Substitutions in a minibinder against an archease domain-containing protein

The starting design was a helical minibinder of 69 residues, modelled with its second and third helices against an acidic surface of the target, an archease domain-containing protein. All structures and outcomes described here were computed, and none was measured experimentally.

Target sequence: MTGAQGRRFELRAHTADVAVAATGETLEDVFAAVADGLAAASCDDIPDGVGERETLSVTAESREALLFDYLDELIYLRDVRVALPVDHRVDSIERPDGERESESEWSLEASARNVPLTEVDAREVKAVTYSEMRLERVGGEDERTAADGDESDDGGWEAYVVFDV

Starting binder sequence: PDFDAAYEALEELFDAYGNASREYRKQERRNELWKGMTDLERENYLRVLFYRHPELREEFEKRYRRHAQ

In silico complex, binder last:
Amino acid sequence: MTGAQGRRFELRAHTADVAVAATGETLEDVFAAVADGLAAASCDDIPDGVGERETLSVTAESREALLFDYLDELIYLRDVRVALPVDHRVDSIERPDGERESESEWSLEASARNVPLTEVDAREVKAVTYSEMRLERVGGEDERTAADGDESDDGGWEAYVVFDV
Amino acid sequence: PDFDAAYEALEELFDAYGNASREYRKQERRNELWKGMTDLERENYLRVLFYRHPELREEFEKRYRRHAQ
């Protein structure tokens, strides 16, 4: 339909979601890749050489909960510190090691460069969601049935995370 | 705001409710960040707390009033 008066508007369906799809050779790599996707969803032009690197740690009962809590913590720290975490590194993800139930959590150690929000033109990502979340090994068997527990030594990882914007 | 009173209120609040859910235990650990915060960050901390946990606002305010001038 052509506009008769030379001015128009239309109501659009409003969606407040963005999704990040990521891959990595290791669990640490795919976690960092999703976090970099969160930063990219927040800001198109991330400056180099601005902000300071800070560490963080997270624990959770499963790999999926750990991914959720890691990303949630990044959003939380952005809001409290008024700085966007960028250039993510995940230094280690440790699976539960003990037989003790109180020590049966996954743990993550990571760092990010925190760029003051005054230095960037950032769009607000409001929350990480479990909606449609995937975190899967790809390419090989998850693990051997050998008596020794194997760390993932074949194939890679794939993740898909939806954020509310 | 009286940030000393606010911190006392936070401690009392999470002594009472910290074990009620996993999310509250997570938030209780975050309270450890308070001592290193600027006053602006403390304002943001409280704003974010009540955005995420609006059900805690009334109980916090009761405790805050007991400690504030």
């Amino acid at each position: 339909m052509t506009g008769a008066q030379g001015r128009r508007f239309e109501l659009r369906a409003h969606t407040a979601d963005v999704a990040v799809a990521a891959t990595g050779e290791t669990l640490e790599d795919v976690f960092a890749a999703v976090a970099d996707g969160l930063a990219a969803a927040s800001c198109d032009d991330i400056p180099d050489g601005v902000g300071e690197r800070e560490t963080l740690s997270v624990t959770a009962e499963s790999r999926e909960a750990l991914l959720f809590d890691y990303l949630d913590e990044l959003i939380y720290l952005r809001d409290v510190r008024v700085a966007l975490p960028v250039d993510h590194r995940v230094d280690s993800i440790e699976r539960p090691d003990g037989e003790r139930e109180s020590e049966s959590e996954w743990s993550l150690e990571a760092s990010a460069r925190n760029v003051p929000l005054t230095e960037v033109d950032a769009r607000e990502v409001k929350a990480v969601t479990y909606s449609e979340m995937r975190l899967e090994r790809v390419g090989g068997e998850d693990e051997r049935t050998a008596a020794d527990g194997d760390e993932s030594d074949d194939g890679g990882w794939e993740a898909y995370v939806v954020f509310d914007v | 705001p009286d940030f000393d009173a606010a911190y006392e209120a936070l401690e009392e609040l999470f002594d009472a409710y910290g074990n009620a859910s996993r999310e509250y235990r997570k938030q209780e650990r975050r309270n450890e960040l308070w001592k290193g915060m600027t006053d602006l960050e403390r304002e943001n901390y409280l704003r974010v707390l009540f955005y995420r946990h609006p059900e805690l606002r009334e109980e916090f305010e009761k405790r805050y009033r007991r400690h504030a001038q």

From binder helix 2, Arg22 formed salt bridges with target Glu61 and Asp69, Lys26 with target Asp69 and Asp72, and Arg30 with target Asp72 and Glu73. Binder Glu23 lay near the like charges of those two aspartates. From helix 3, Arg52 also paired with target Asp72. Binder Arg30, Tyr45, Val48 and Arg52 gathered around target Tyr76, while binder Asn44 and Val48 rested against target Val80. This design was the first baseline.

Trial 1 tested R29Q+M37Q. Binder Arg29, in helix 2, had grazed target Thr59, and the loop residue Met37 had grazed target Val80. The calculation strongly disfavored the pair. No reliable binding pose emerged, a result that such marginal contacts did not explain.

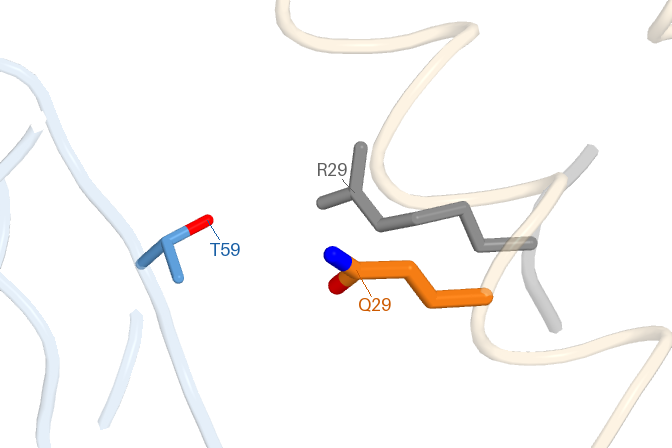
R29Q is shown near target Thr59, with the old side chain gray, the new one orange and the target residue blue. These views use one predicted model apiece and draw its polar contacts as dashes; the discussion ignores those that don't recur across predictions.

Trial 2, R22H+R30I, replaced two helix 2 arginines that together had bridged to target Glu61, Asp69, Asp72 and Glu73. The variant was predicted to bind far worse and could not be placed with confidence. Histidine is mostly neutral and isoleucine nonpolar, so lost charge pairing was a likely cause.

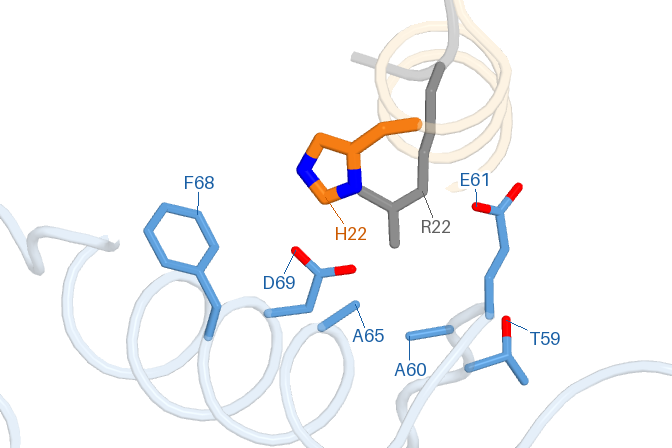
R22H is shown with target Glu61, Ala65 and Asp69.

Trial 3 combined R22K+R47K+Y51N+R52L. Binder Arg22 and Arg52 had held salt bridges, whereas Arg47 and Tyr51 in helix 3 had only brushed target Asp79 and Lys126, respectively. Predicted binding was much worse, with no dependable pose. Leucine could not replace the charge facing target Asp72, although its effect was not isolated.

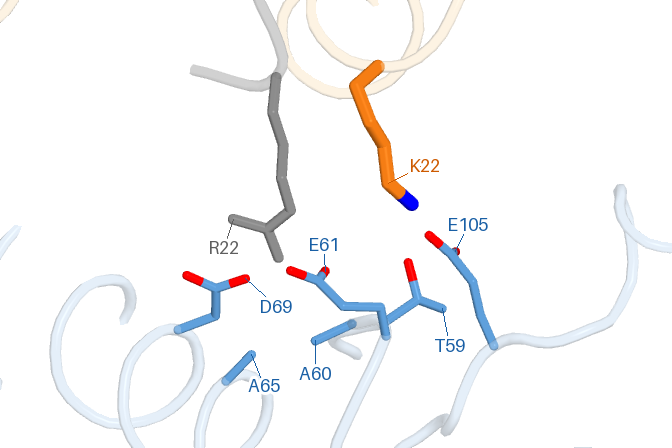
R22K is overlaid on the baseline pose near target Glu61 and Asp69.

Trial 4 introduced D2N+E8R in the binder's N-terminal loop and helix 1, where neither old residue had made lasting contact with the target. The calculation favored this variant, which became the baseline. The new residues also stayed off the interface, so contacts did not explain the gain. A more positive net charge may have suited the acidic site.

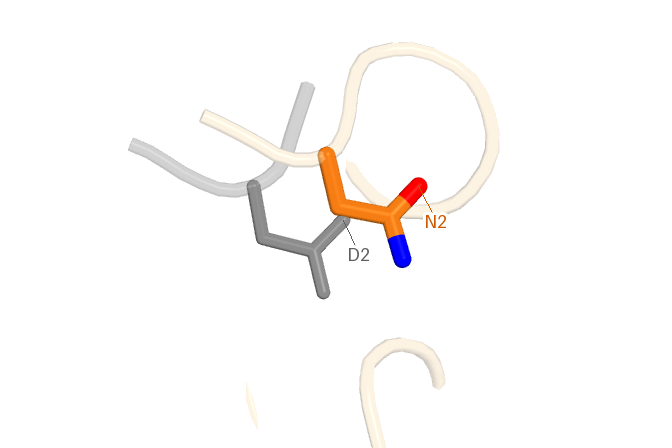
D2N is shown with no target residue close enough to draw.

In trial 5, R30F+E41P, binder Arg30 had engaged target Asp72, Glu73 and Tyr76, and Glu41 in helix 3 had leaned on target Arg81. The variant was heavily disfavored by the calculation, and its placement was uncertain. Phenylalanine cannot form salt bridges, and proline may have altered the local backbone.

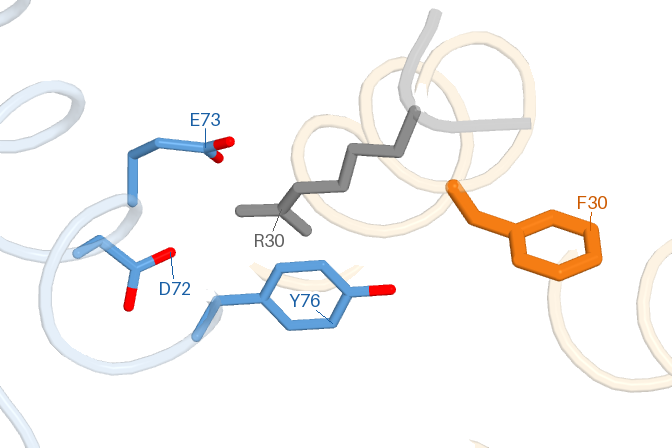
R30F is shown with target Asp72, Glu73 and Tyr76.

Trial 6 made R22I+K26N+Q27Y+R52K. Binder Arg22, Lys26 and Arg52 had between them paired with target Asp69 and Asp72, while binder Gln27 had skimmed target Tyr76. This design was predicted to bind much worse. It had no well-defined pose, perhaps because target Asp69 lost both of its positive partners.

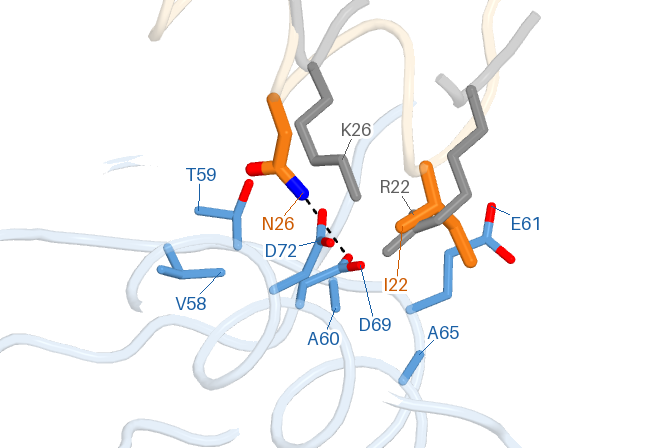
R22I and K26N are shown with target Glu61, Asp69 and Asp72.

Trial 7, K26F+R52Q, changed two binder residues that had converged on target Asp72 from different helices. The calculation disfavored it by a wide margin and gave no trustworthy complex. Two neutral replacements probably left the acidic cluster poorly compensated.

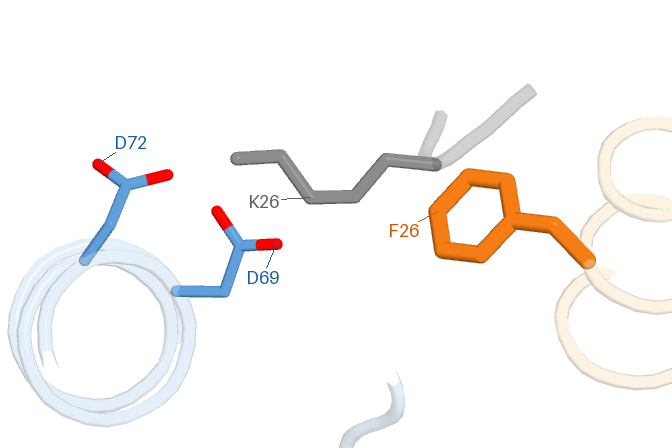
K26F is overlaid on the baseline pose beside target Asp69 and Asp72.

Trial 8 placed Y45F+Y51R in helix 3. Binder Tyr45 had lain against target Tyr76, and binder Tyr51 had no persistent contact in this baseline. Predicted binding was better, and both substitutions were carried forward. Binder Phe45 kept the aromatic contact, suggesting that the hydroxyl was dispensable, while Arg51 gained a salt bridge to target Asp79. That bridge plausibly helped, though neither substitution was tested alone.

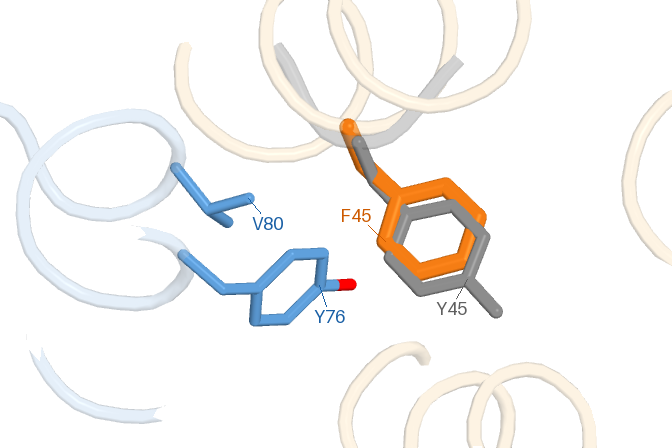
Y45F is shown with target Tyr76 and Val80.

Trial 9 examined L33Y+E41Q+V48M+R51K. Binder Leu33, in helix 2, had lightly touched target Leu77, as binder Glu41 had target Val80 and Arg81. Binder Val48 had sat among target Tyr76, Asp79 and Val80, with binder Arg51 bridging to the aspartate. The set was strongly disfavored by the calculation. Binder Tyr33 hydrogen-bonded to target Glu73, Gln41 bonded to the backbone of target Arg81, and Met48 kept the valine's partners. However, binder Lys51 made no salt bridge, and Phe45 and Arg52 no longer packed against target Tyr76. These losses may have outweighed the added contacts.

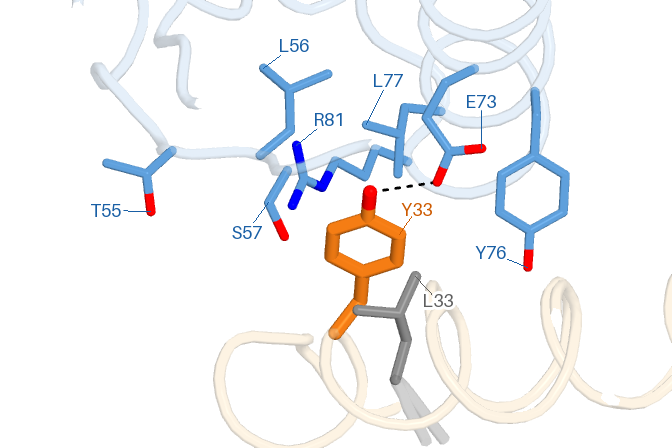
L33Y is shown with target Leu56, Glu73, Tyr76 and Leu77.

Trial 10, R30M+N44Y, replaced the arginine facing target Asp72 and Glu73 and an asparagine hydrogen-bonded to the backbone of target Val80. Computed binding was far worse, and the pose was unresolved. Methionine offered length without charge, and tyrosine was probably too large to preserve the backbone bond.

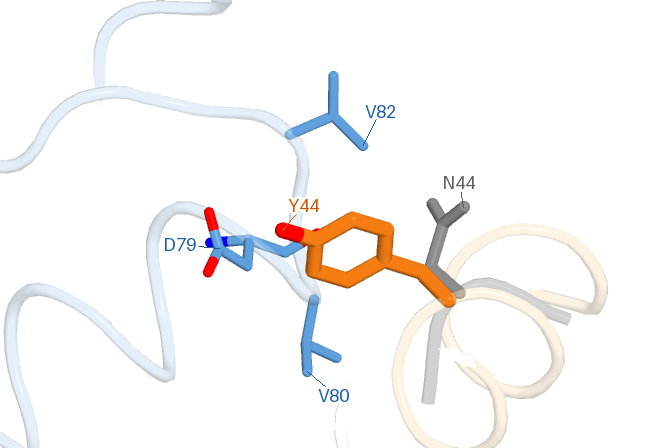
N44Y is overlaid on the baseline pose near target Asp79, Val80 and Val82.

Trial 11 tested K26I+L33W. Binder Lys26 had bridged target Asp69 and Asp72, and binder Leu33 had just reached target Leu77. The calculation sharply disfavored the variant and could not position it reliably. The missing charge, the bulk of tryptophan or both may have been responsible.

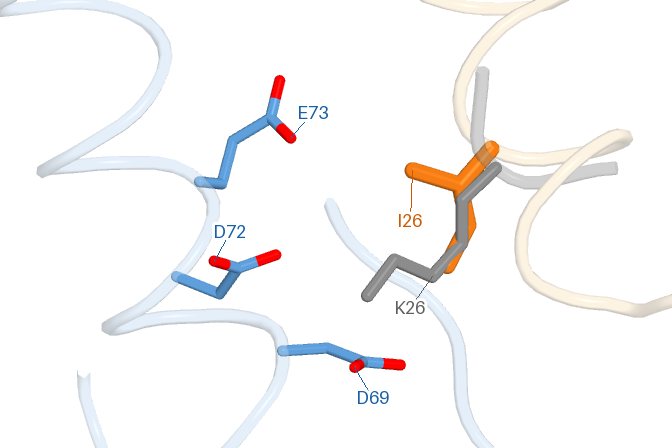
K26I is overlaid on the baseline pose with target Asp69, Asp72 and Glu73.

In trial 12, Q27R+R30K, binder Gln27 had lain at the edge of target Tyr76, while binder Arg30 had contacted that ring as well as target Asp72 and Glu73. The pair was predicted to bind far worse, with no credible pose. Since net positive charge rose, charge alone seemed insufficient. Arginine's flat, branched guanidinium group may have spanned the two carboxylates in a way lysine could not.

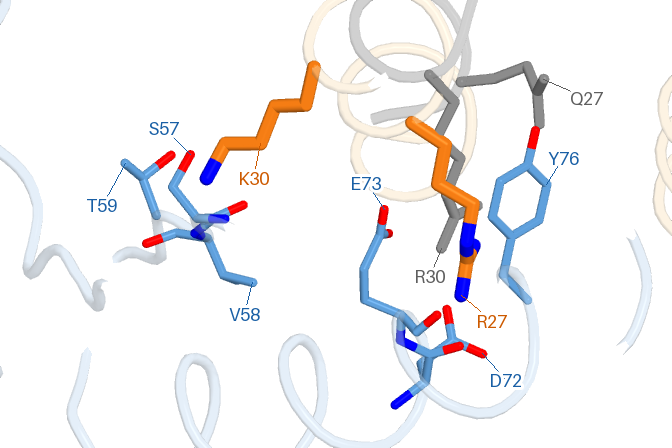
R30K and Q27R are overlaid on the baseline pose near target Asp72, Glu73 and Tyr76.

Trial 13 combined K26H+Q27V+L33I+M37V. Binder Lys26 had paired with target Asp69 and Asp72, binder Met37 had rested on target Val80, and the other two had been peripheral. The calculation strongly disfavored the combination, leaving its placement in doubt. Besides the lost charge, β-branched valine and isoleucine may have weakened helix 2.

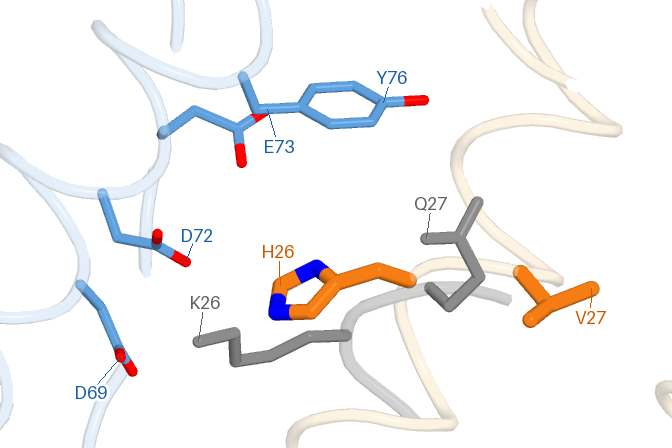
K26H and Q27V are overlaid on the baseline pose near target Asp69, Asp72 and Tyr76.

Trial 14, R29F+R52E, altered one binder arginine that had grazed target Thr59 and another that had engaged target Asp72 and Tyr76. Much worse binding was predicted. The binder shifted, with Phe29 settling against target Glu64, Ala65, Phe68 and Tyr130. Binder Glu52 had no stable partner, Phe45 left target Tyr76, and Val48 left target Asp79. Repulsion between the new glutamate and target Asp72 may have contributed.

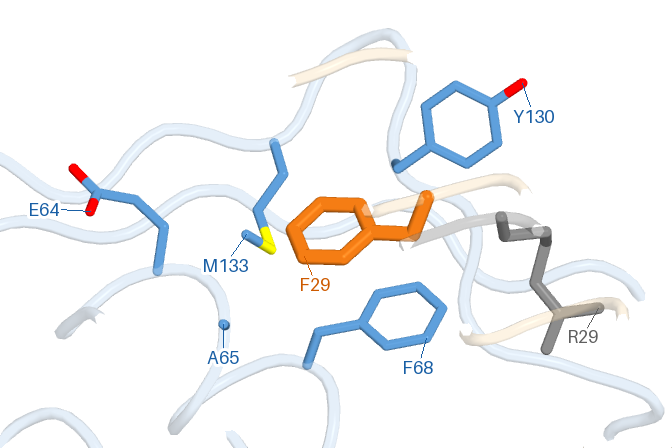
R29F is shown with target Glu64, Ala65, Phe68 and Tyr130, with the old binder overlaid on the new pose.

Trial 15 made R29Q+R30I+L33Q+R52F. Binder Arg29 and Leu33 had made only glancing contacts, whereas Arg30 and Arg52 had both engaged target Asp72 and Tyr76. The variant was greatly disfavored by the calculation and lacked a convincing pose. Nonpolar side chains apparently could not stand in for the two bridging arginines, even beside an aromatic ring.

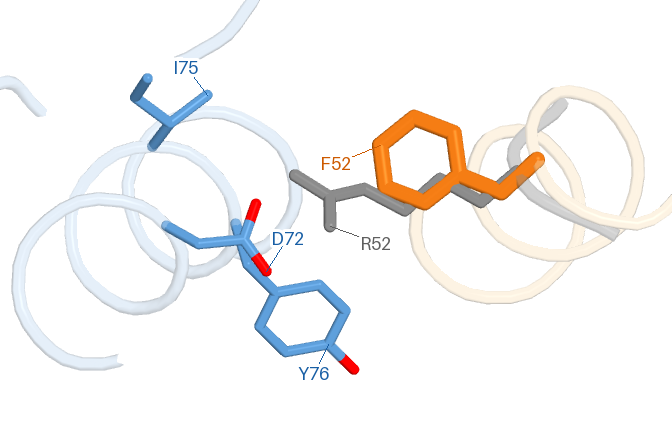
R52F is overlaid on the baseline pose with target Asp72, Ile75 and Tyr76.

Trial 16, R30I+V48F, changed two binder residues flanking target Tyr76, the valine also touching target Asp79 and Val80. Predicted binding was far worse, and no reliable complex was obtained. The arginine's salt bridges were no longer possible, and phenylalanine may have crowded the valine's site.

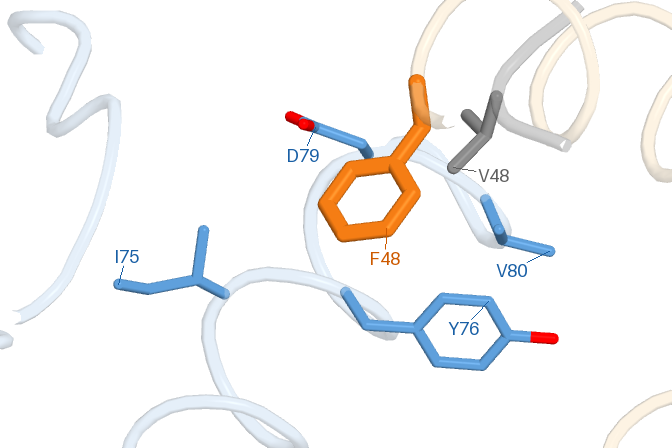
V48F is shown with target Ile75, Tyr76, Asp79 and Val80.

Trial 17 introduced Q27M+R29E+N31F+K62R. Binder Gln27 and Arg29 had brushed target Tyr76 and Thr59, respectively, while binder Asn31 in helix 2 and Lys62 in helix 4 had made no lasting contact. The calculation favored the set, making it the baseline. Only Met27 reached the target, again faintly at Tyr76. Elsewhere, binder Glu41 gained packing against target Val80 as binder Val48 lost it, and target Asp72 lost both its bridge to binder Lys26 and its closeness to binder Glu23. Reduced repulsion may have helped, but the contacts offered no clear explanation.

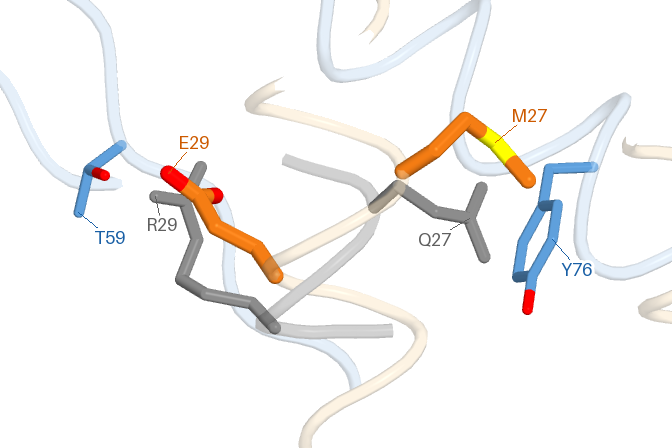
R29E and Q27M are shown with target Thr59 and Tyr76.

The best design overall carried D2N+E8R+Q27M+R29E+N31F+Y45F+Y51R+K62R. It had a confidently modelled interface and was predicted to bind far better than the start.

Final binder sequence: PNFDAAYRALEELFDAYGNASREYRKMEERFELWKGMTDLERENFLRVLFRRHPELREEFERRYRRHAQ

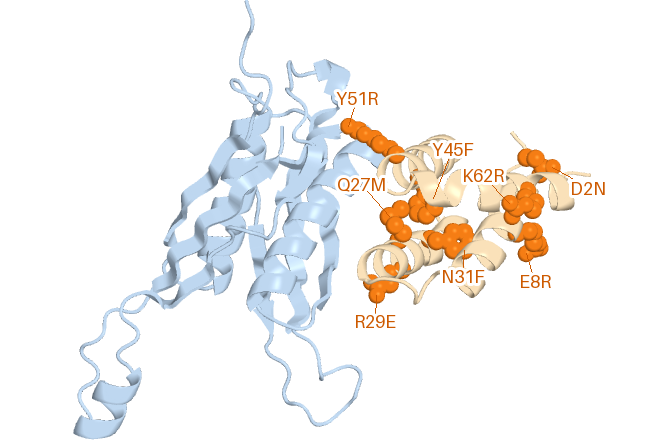
The final complex is shown with the target pale blue, the binder pale orange and the side chains that differ from the start as orange spheres.

The predictions favored well-placed positive side chains along the target's acidic surface. In the final model, binder Arg22 paired with target Glu61 and Asp69, Lys26 with target Asp69, Arg30 with target Asp72 and Glu73, and Arg52 with target Asp72. Binder Arg51 now reached target Glu124 instead of Asp79. An aromatic residue at binder position 45 and a compact valine at 48 covered target Tyr76, while binder Asn44 and Arg47 hydrogen-bonded to the backbones of target Val80 and Asp79, respectively.

The calculation disfavored every variant that replaced binder Arg22, Lys26, Arg30 or Arg52, even with lysine for arginine, although each also carried other substitutions. Variants with bulkier residues at binder positions 44 or 48 were likewise disfavored, and new aromatic contacts at the rim did not rescue a disturbed center. The favored designs kept the four basic residues and the packing around target Tyr76, and varied mainly at the edge of the interface or away from it.